Designing a nanobody against a carrier domain-containing protein

The target is a carrier domain-containing protein from Microbacteriaceae: MPWWPPSDGATDPTTGRRERPPTTGKEHMSPSEALERARALAAAVVPDDLTDVGGDEDLRDYGLDSVRVIGLLTAVRDAGGAIEYADVVGGTTLEILAAALASAHPAHQEGE

The starting binder is a 112-residue nanobody: EVQLVESGGGLVQAGGSLRLSCVASGITFGDNVMAWYRQPPGNERDWVATINDDHTTYADSVKGRFTVSRDNAKNTLYLQMNSLEPEDTATYYCWDVVDNIWGQGTLVTVSS

Folding the sequences together gives this model.
């Protein structure tokens, strides 16, 4: 069942919406959001533009070296993703990073 | 409550410059990976730039014209946009990638 259209909430003639993107980070991330988040984290580590990089491409082709891999895995963990070096031994791809981000607690609400 | 608020958008002639600001409240950016995205009218949201500590990366379409920076004392992220083109017309969003929080956007219109 599609939920309610966003414009169903009282429209403001100047801003165009009353409702924000739905939640303050307590829900699971959608696959497309996870992929964009993975892209942004990888872009923070490699020198190349990753805009056109496919999710299954090896990021070593875009400047990810063995040192930067460690930093990237740390960044994914800081963002709430569960990932280990063993997960990327065969290559580091945006899909692998995105899967780690999509299945994790996005912002730790409970503090444990 | 945590919020990111973009400002500094407006109407500018081609060739002009504009500086956008993104101020966080309820959280400190710290060393978080932050990004700028933009959404041209009727199109998908596109990556613009990413900052991780002092490391910055840019989409090829803006490289050399845009500069991202942050001021930790003001808890503020900046996007300096120079040599603006009509194709830069978009709503610009900042994103705290680590906490997965988006701002509401600020509209930039570049007229010929």
């Amino acid at each position: 069942m599609p939920w309610w259209p966003p414009s169903d909430g009282a429209t403001d003639p100047t801003t165009g919406r009353r409702e924000r993107p739905p939640t303050t980070g307590k829900e699971h991330m959608s696959p497309s959001e996870a992929l964009e988040r993975a892209r942004a984290l990888a872009a923070a580590v490699v020198p190349d533009d990753l805009t056109d990089v496919g999710g299954d491409e090896d990021l070593r082709d875009y400047g990810l070296d063995s040192v930067r891999v460690i930093g990237l895995l740390t960044a994914v963990r800081d963002a709430g993703g569960a990932i280990e070096y063993a997960d990327v031994v065969g290559g580091t791809t945006l899909e692998i990073l995105a899967a780690a981000l999509a299945s994790a607690h996005p912002a730790h609400q409970e503090g444990e | 409550e945590v919020q990111l608020v973009e400002s500094g958008g407006g109407l500018v002639q081609a060739g002009g410059s504009l500086r956008l600001s993104c101020v966080a409240s309820g959280i400190t950016f710290g060393d978080n990976v932050m990004a700028w995205y933009r959404q041209p009218p009727g199109n998908e949201r596109d990556w613009v730039a990413t900052i991780n500590d002092d490391h910055t990366t840019y989409a090829d379409s803006v490289k050399g014209r845009f500069t991202v920076s942050r001021d930790n004392a003001k808890n503020t992220l900046y996007l300096q946009m120079n040599s603006l083109e009509p194709e830069d017309t978009a709503t610009y969003y900042c994103w705290d990638v680590v906490d997965n929080i988006w701002g509401q956007g600020t509209l930039v219109t570049v007229s010929s």

Numbering is sequential along each chain and follows no antibody scheme. The site centres on a target helix, where the small A40, A43 and A44 lie beside E36, R37 and L41, and continues into a loop carrying V46 and D49. The binder's CDR3 covers the R37 end and reaches D78 on another helix, while CDR1 and CDR2 gather around A44. Binder framework residues W47 and D60 meet target D49.

All structures and binding outcomes here are computed rather than measured. Each mutant is compared with its parent, the best design so far.

1. Problem: Is T50Y/N52L/D99E/N100Q a tighter or a looser binder than the starting design? Solution: Far looser, by prediction. In the parent, binder T50 rests on target A43 and A44, N52 hydrogen-bonds to the A44 backbone, and N100 lies against target R37, which D99 only grazes. The mutant has no reliable pose. Tyrosine may crowd the helix, and leucine's side chain cannot hydrogen-bond, but no substitution can be blamed individually.

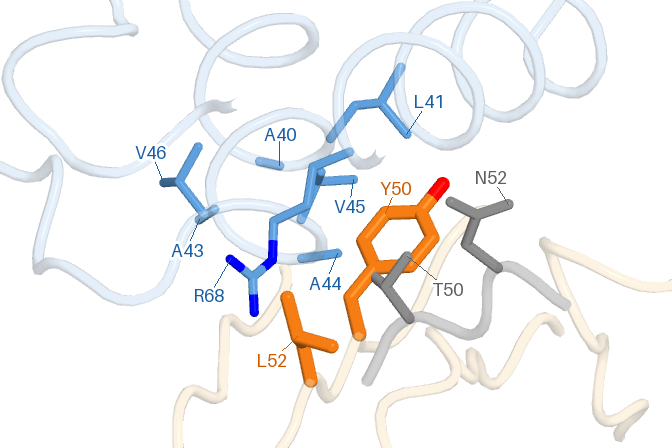
T50Y and N52L near target A43 and A44, with old side chains gray, new ones orange and target residues blue. In every panel, a dashed line is a polar contact in that particular model; a bond that most other predictions lack is treated as absent in the text.

2. Problem: Does N52R/H55Y bind less well than the parent? Solution: No, it is predicted to bind better, and becomes the parent. In CDR2, R52 keeps the hydrogen bond to the target's A44 backbone. H55 had no stable contact, whereas Y55, in a shifted pose, covers target A44, V45 and V46 and hydrogen-bonds to R68 and the V46 backbone. The tyrosine plausibly drives the gain, though the substitutions arrive together.

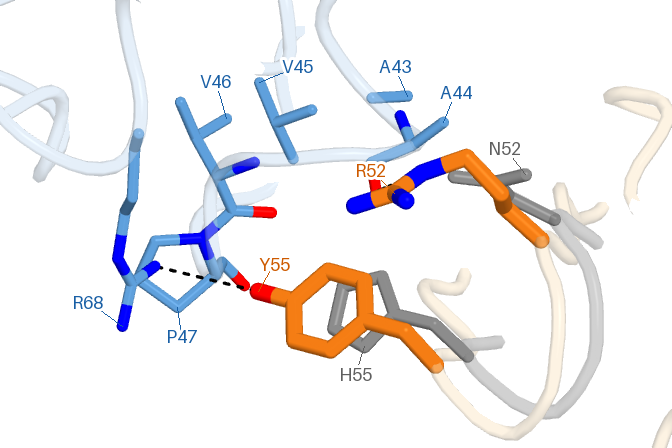
H55Y and N52R beside target A44, V45, V46 and R68.

3. Problem: Would N100E be worth keeping? Solution: No, predicted binding declines sharply. N100 in CDR3 leans on target R37, so glutamate might seem to offer a salt bridge, yet no dependable complex emerges. The contacts do not explain why, although repulsion from nearby acidic target residues is possible.

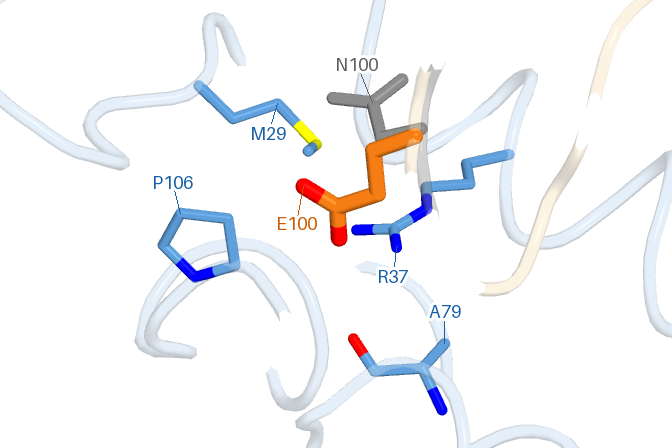
N100E laid onto the parent's pose, near target M29, R37 and A79.

4. Problem: Would we regret ordering T50L/Y55F/Y58Q/N100V? Solution: Probably; computed binding gets much worse, with no trustworthy pose. Phenylalanine lacks the hydroxyl of binder Y55, which bonded to target V46 and R68. Meanwhile, binder 50 grows against target A43 and A44, 100 loses its amide beside R37, and 58 loses a ring that only brushed D49. Their effects cannot be separated.

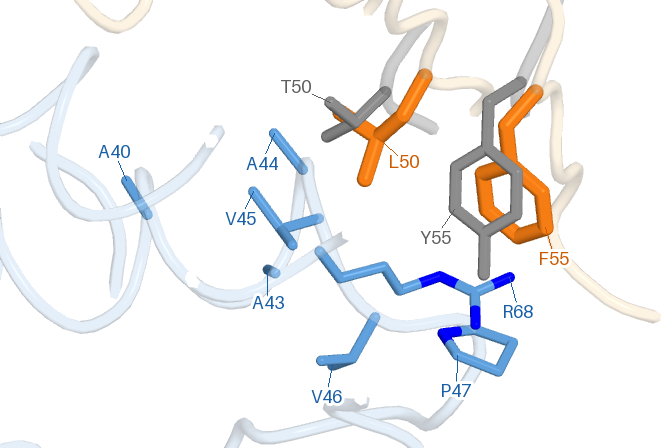
Y55F and T50L with target A43, A44, V46 and R68.

5. Problem: After T57G/V97S, does the binder attach better? Solution: No, it is expected to attach far less well, and its placement is uncertain. T57 in CDR2 hydrogen-bonded to the target's A43 backbone, while V97 in CDR3 sat against A40 and L41. Glycine removes one side chain and serine makes the other polar, so either region could suffer.

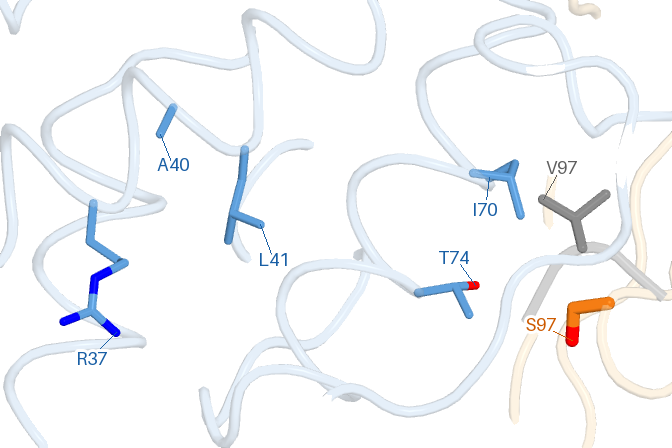
V97S facing target R37, A40 and L41.

6. Problem: Is R52E/V97P tighter or looser than the parent? Solution: Much looser in the model, which finds no convincing pose. Binder R52 bonded to the target's A44 backbone, and V97 used its own backbone to bond to target R37. Glutamate cannot donate a hydrogen bond, and proline constrains the backbone and removes its NH. Either could be responsible.

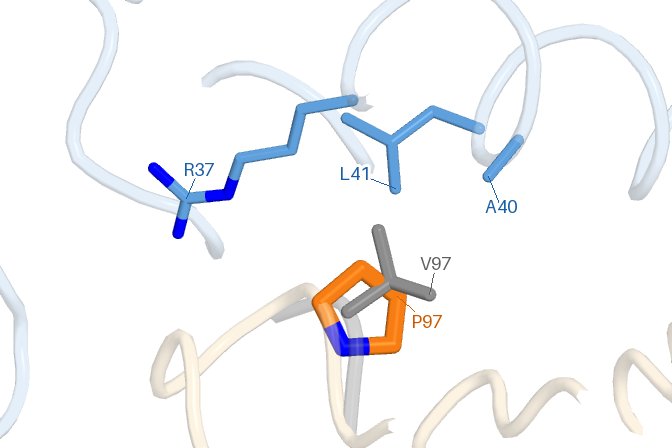
V97P placed on the parent's pose, with target R37, A40 and L41.

7. Problem: Does T57L/V98H bind less well than the parent? Solution: Yes, far less well by prediction, and without a settled pose. Leucine lacks the hydroxyl that binder T57 offers the target's A43 backbone. Histidine puts a polar ring where V98 in CDR3 met target D78. Lost bonding and poor fit are both plausible.

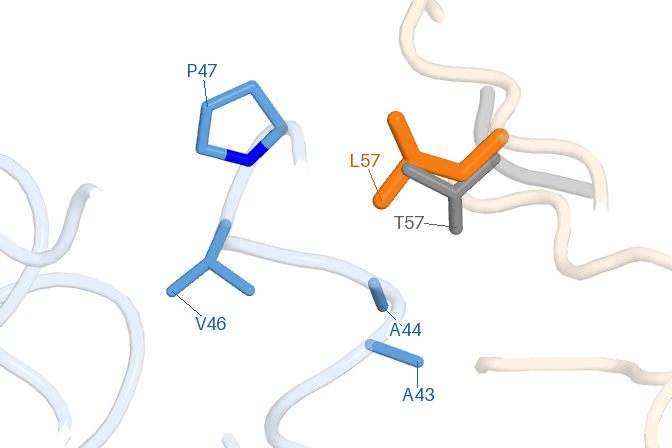
T57L next to target A43, V46 and P47.

8. Problem: Would V98I be worth adopting? Solution: Yes, predicted binding improves, and this mutant becomes the parent. Binder I98 retains the backbone hydrogen bond to target R37 and the contact with D78, and now reaches A79. The extra carbon probably fills space against that helix while preserving valine's branching next to the backbone.

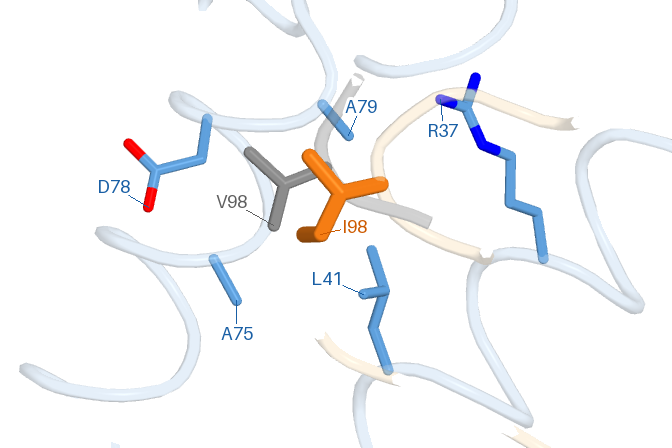
V98I among target R37, D78 and A79.

9. Problem: Is T57P an order we would regret? Solution: Probably; modelled binding is much worse. Binder T57 hydrogen-bonded to the target's A43 backbone, whereas P57 merely skims A43 and V46. This lone substitution suggests that the bond matters, although proline may also distort CDR2.

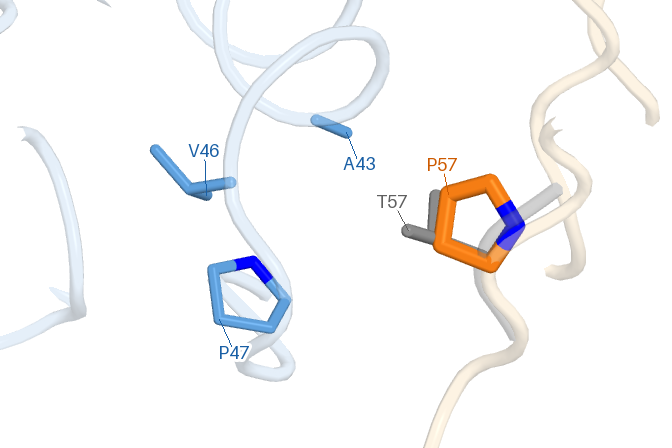
T57P with target A43, V46 and P47.

10. Problem: Does F29V/V33I/D53G/T56I make the binder attach better? Solution: Yes, it is predicted to attach better, and all four substitutions carry forward. I33 in CDR1 touches target L41 and A44, as valine did. Binder positions 29, 53 and 56 make no lasting target contact before or after, and framework R45 loses its contact with target W3. A snugger fit or altered loop shape is conceivable, but the contacts leave the gain unexplained.

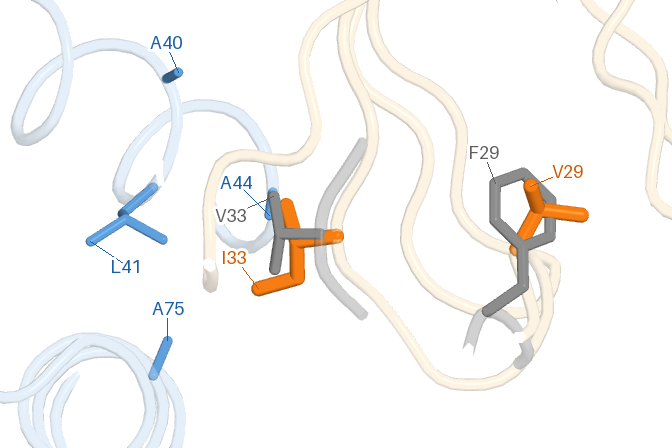
V33I and F29V, shown with target A40, L41 and A44.

11. Problem: Does I33V/R52D/Y55H/I98Y tighten or loosen binding? Solution: It greatly loosens predicted binding, leaving no credible pose. Binder 33 and 55 revert to their starting residues, giving up the tyrosine that covered target A44 through V46. Aspartate replaces the arginine bonded to A44, and a large ring replaces isoleucine beside target D78 and A79. Too much changes to identify a cause.

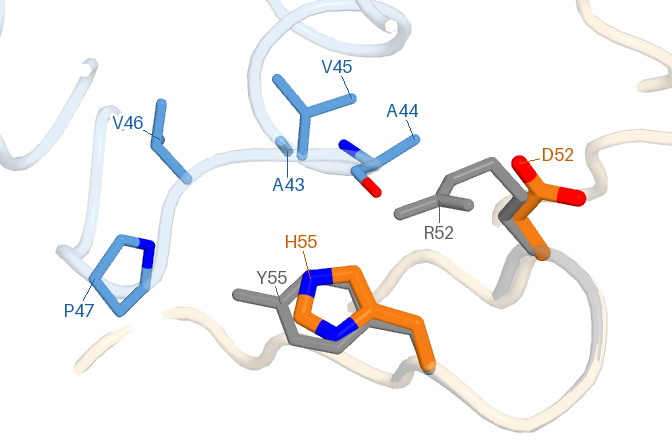
Y55H and R52D overlaid on the parent's pose, by target A44, V45 and V46.

12. Problem: Does R52D/Y55H bind less well than the parent? Solution: Yes, the computed loss is large. Both replaced binder residues hydrogen-bonded to the target backbone, at A44 and V46, and the mutant cannot be placed reliably. This CDR2 pair therefore does harm even with binder I33 and I98 intact.

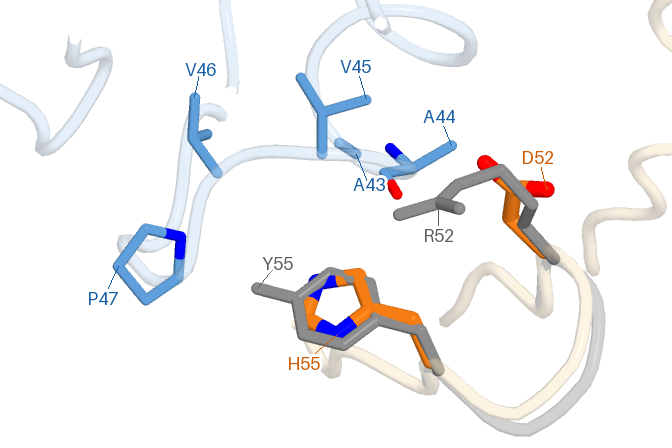
Y55H and R52D on the parent's pose, along target A43 to P47.

13. Problem: Would R52A/Y55F be worth keeping? Solution: No, predicted binding falls steeply. The pose shifts, with binder A52 still touching target A44, and F55 covering A44 through P47. Packing survives, but the hydrogen bonds to the A44 and V46 backbone disappear. Hydrophobic contact alone appears insufficient here.

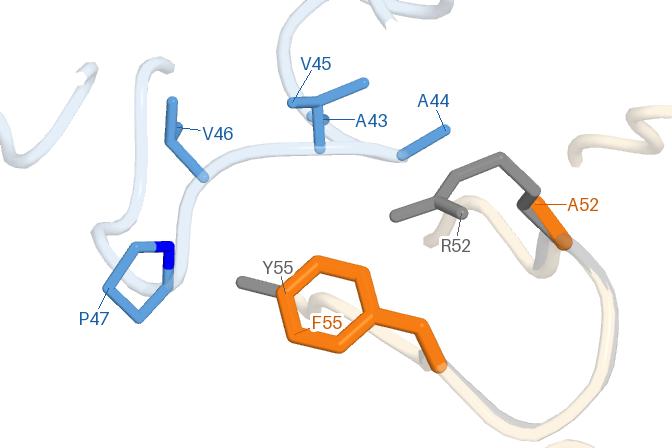
Y55F and R52A near target A44 to P47, with the parent laid onto the mutant's pose.

14. Problem: Would we regret ordering R52G/I98Y? Solution: Probably; binding is expected to be far worse. Binder Y98 keeps isoleucine's contacts and adds target L41 and A75. As the pose shifts, binder W47 also reaches target T51, and Y55 reaches P47. However, G52 scarcely meets A44, and the hydrogen bonds from binder 52 and 55 are lost. Broader contact apparently fails to compensate.

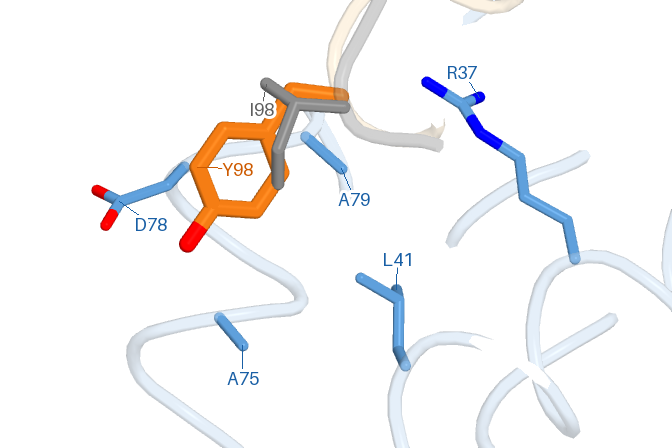
I98Y among target L41, A75, D78 and A79.

15. Problem: With R52D alone, does the binder attach better? Solution: No, far less well by prediction, and no clear pose emerges. Binder R52 lay against target A44 and bonded to its backbone. Aspartate is shorter, negative and unable to donate a hydrogen bond, probably a poor match for carbonyl oxygens near a helix end. This substitution could by itself account for mutants 11 and 12.

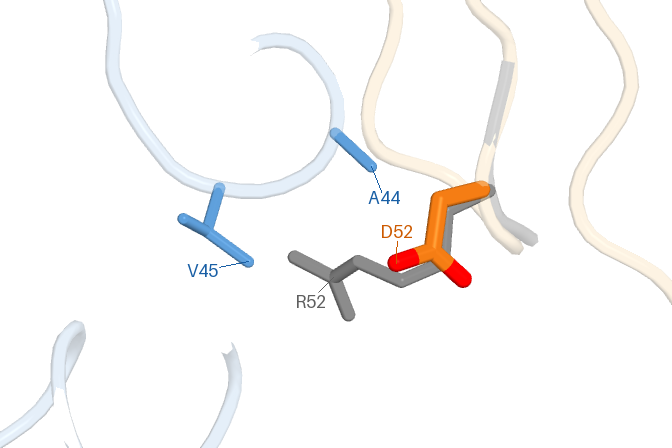
R52D set on the parent's pose, beside target A44 and V45.

16. Problem: Is A59R/N100E a tighter or a looser binder? Solution: Much looser, as computed, with its position unresolved. Binder A59 lay at the fringe of target D49 and T51, and N100 against R37. Both new charges look complementary on paper. But N100E was already damaging alone in an earlier parent, and R59 evidently offers no rescue.

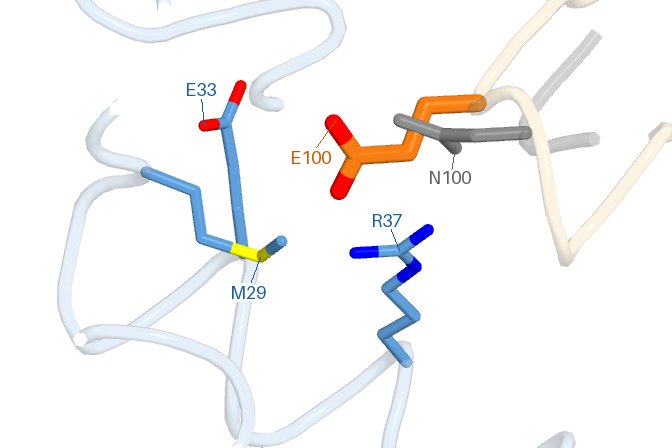
N100E near target M29, E33 and R37.

17. Problem: Does I98E/N100V bind less well than the parent? Solution: Yes, predicted binding is far weaker, with no dependable pose. Glutamate puts a negative charge where binder I98 met target D78 and A79, inviting repulsion. Valine removes the amide beside target R37 and may contribute too.

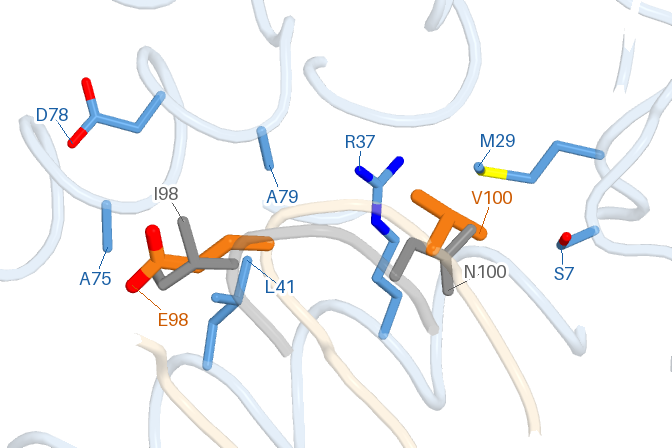
I98E and N100V with target R37, D78 and A79.

18. Problem: Would Y55R/I98L be worth adopting? Solution: No, modelled binding declines greatly. Binder L98 keeps isoleucine's contacts. R55 bonds to the target's V45 backbone, but gives up tyrosine's packing and V46 bond and brings positive charge near target R68. Binder R52 also loses its bond to A44. The contacts point toward position 55 without clearing leucine.

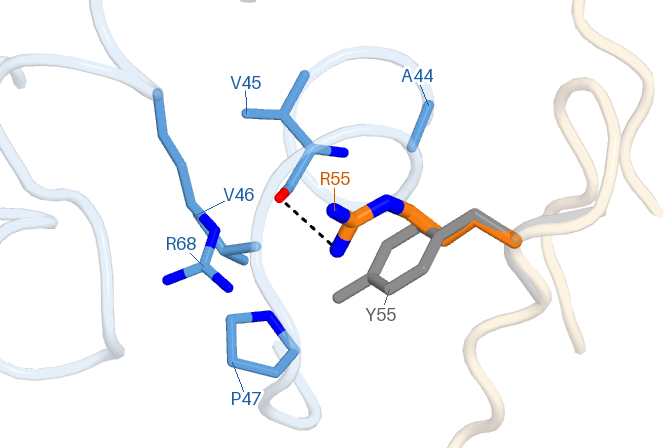
Y55R near target V45, V46 and R68, with the parent laid onto the mutant's pose.

19. Problem: Is T50P/V97A an order we would regret? Solution: Probably; predicted binding gets much worse, and no reliable complex is found. Binder T50 rested on target A43 and A44, and V97 on A40 and L41. Proline may disturb the backbone entering CDR2, while alanine may leave a gap against the helix.

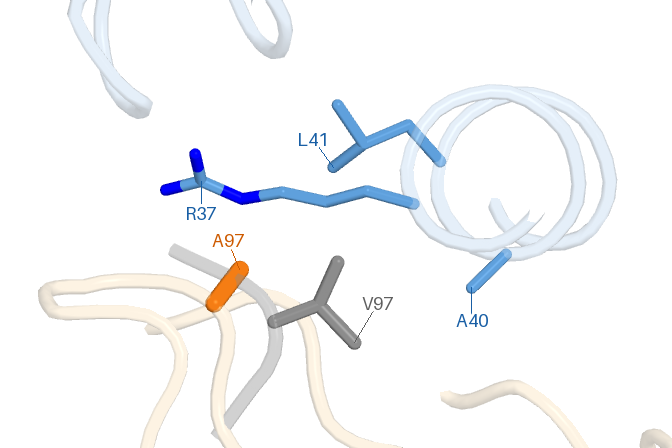
V97A superimposed on the parent's pose, with target R37, A40 and L41.

The best design is mutant 10, which carries F29V/V33I/N52R/D53G/H55Y/T56I/V98I and is predicted to bind far better than the start, with a confidently modelled interface: EVQLVESGGGLVQAGGSLRLSCVASGITVGDNIMAWYRQPPGNERDWVATIRGDYITYADSVKGRFTVSRDNAKNTLYLQMNSLEPEDTATYYCWDVIDNIWGQGTLVTVSS

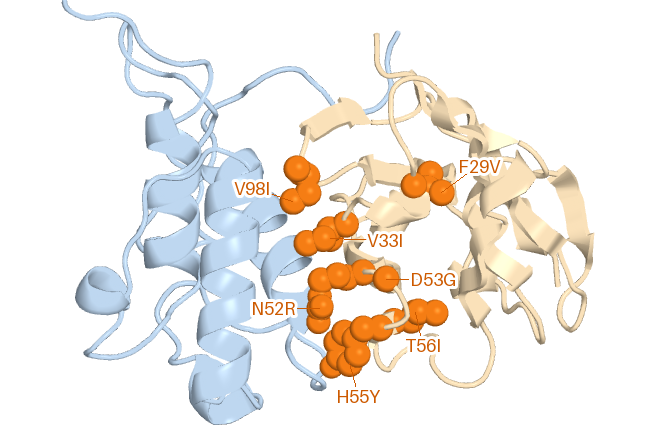
The final complex, with the target pale blue, the binder pale orange and side chains that differ from the start as orange spheres.

What does this target want? The predictions favor hydrogen-bond donors facing its backbone where the central helix ends: binder T57 for A43, R52 for A44 and Y55 for V46, with the tyrosine ring also supplying packing. Along the helices they favor moderately sized, branched side chains: binder I33, T50 and V97 over target A40, L41, A43 and A44, and I98 against D78 and A79. Target R37 is held by the backbone of binder 97 and 98, with neutral N100 alongside. Binder Y37, R45, W47, D60, W95 and W102 complete the interface, though their importance is untested.

Single substitutions give the firmest advice: prefer isoleucine to valine at binder 98, and avoid aspartate at 52, proline at 57 and glutamate at 100. More tentatively, the predictions discourage placing like charges beside target R68 or D78, and trading the CDR2 hydrogen bonds for extra packing.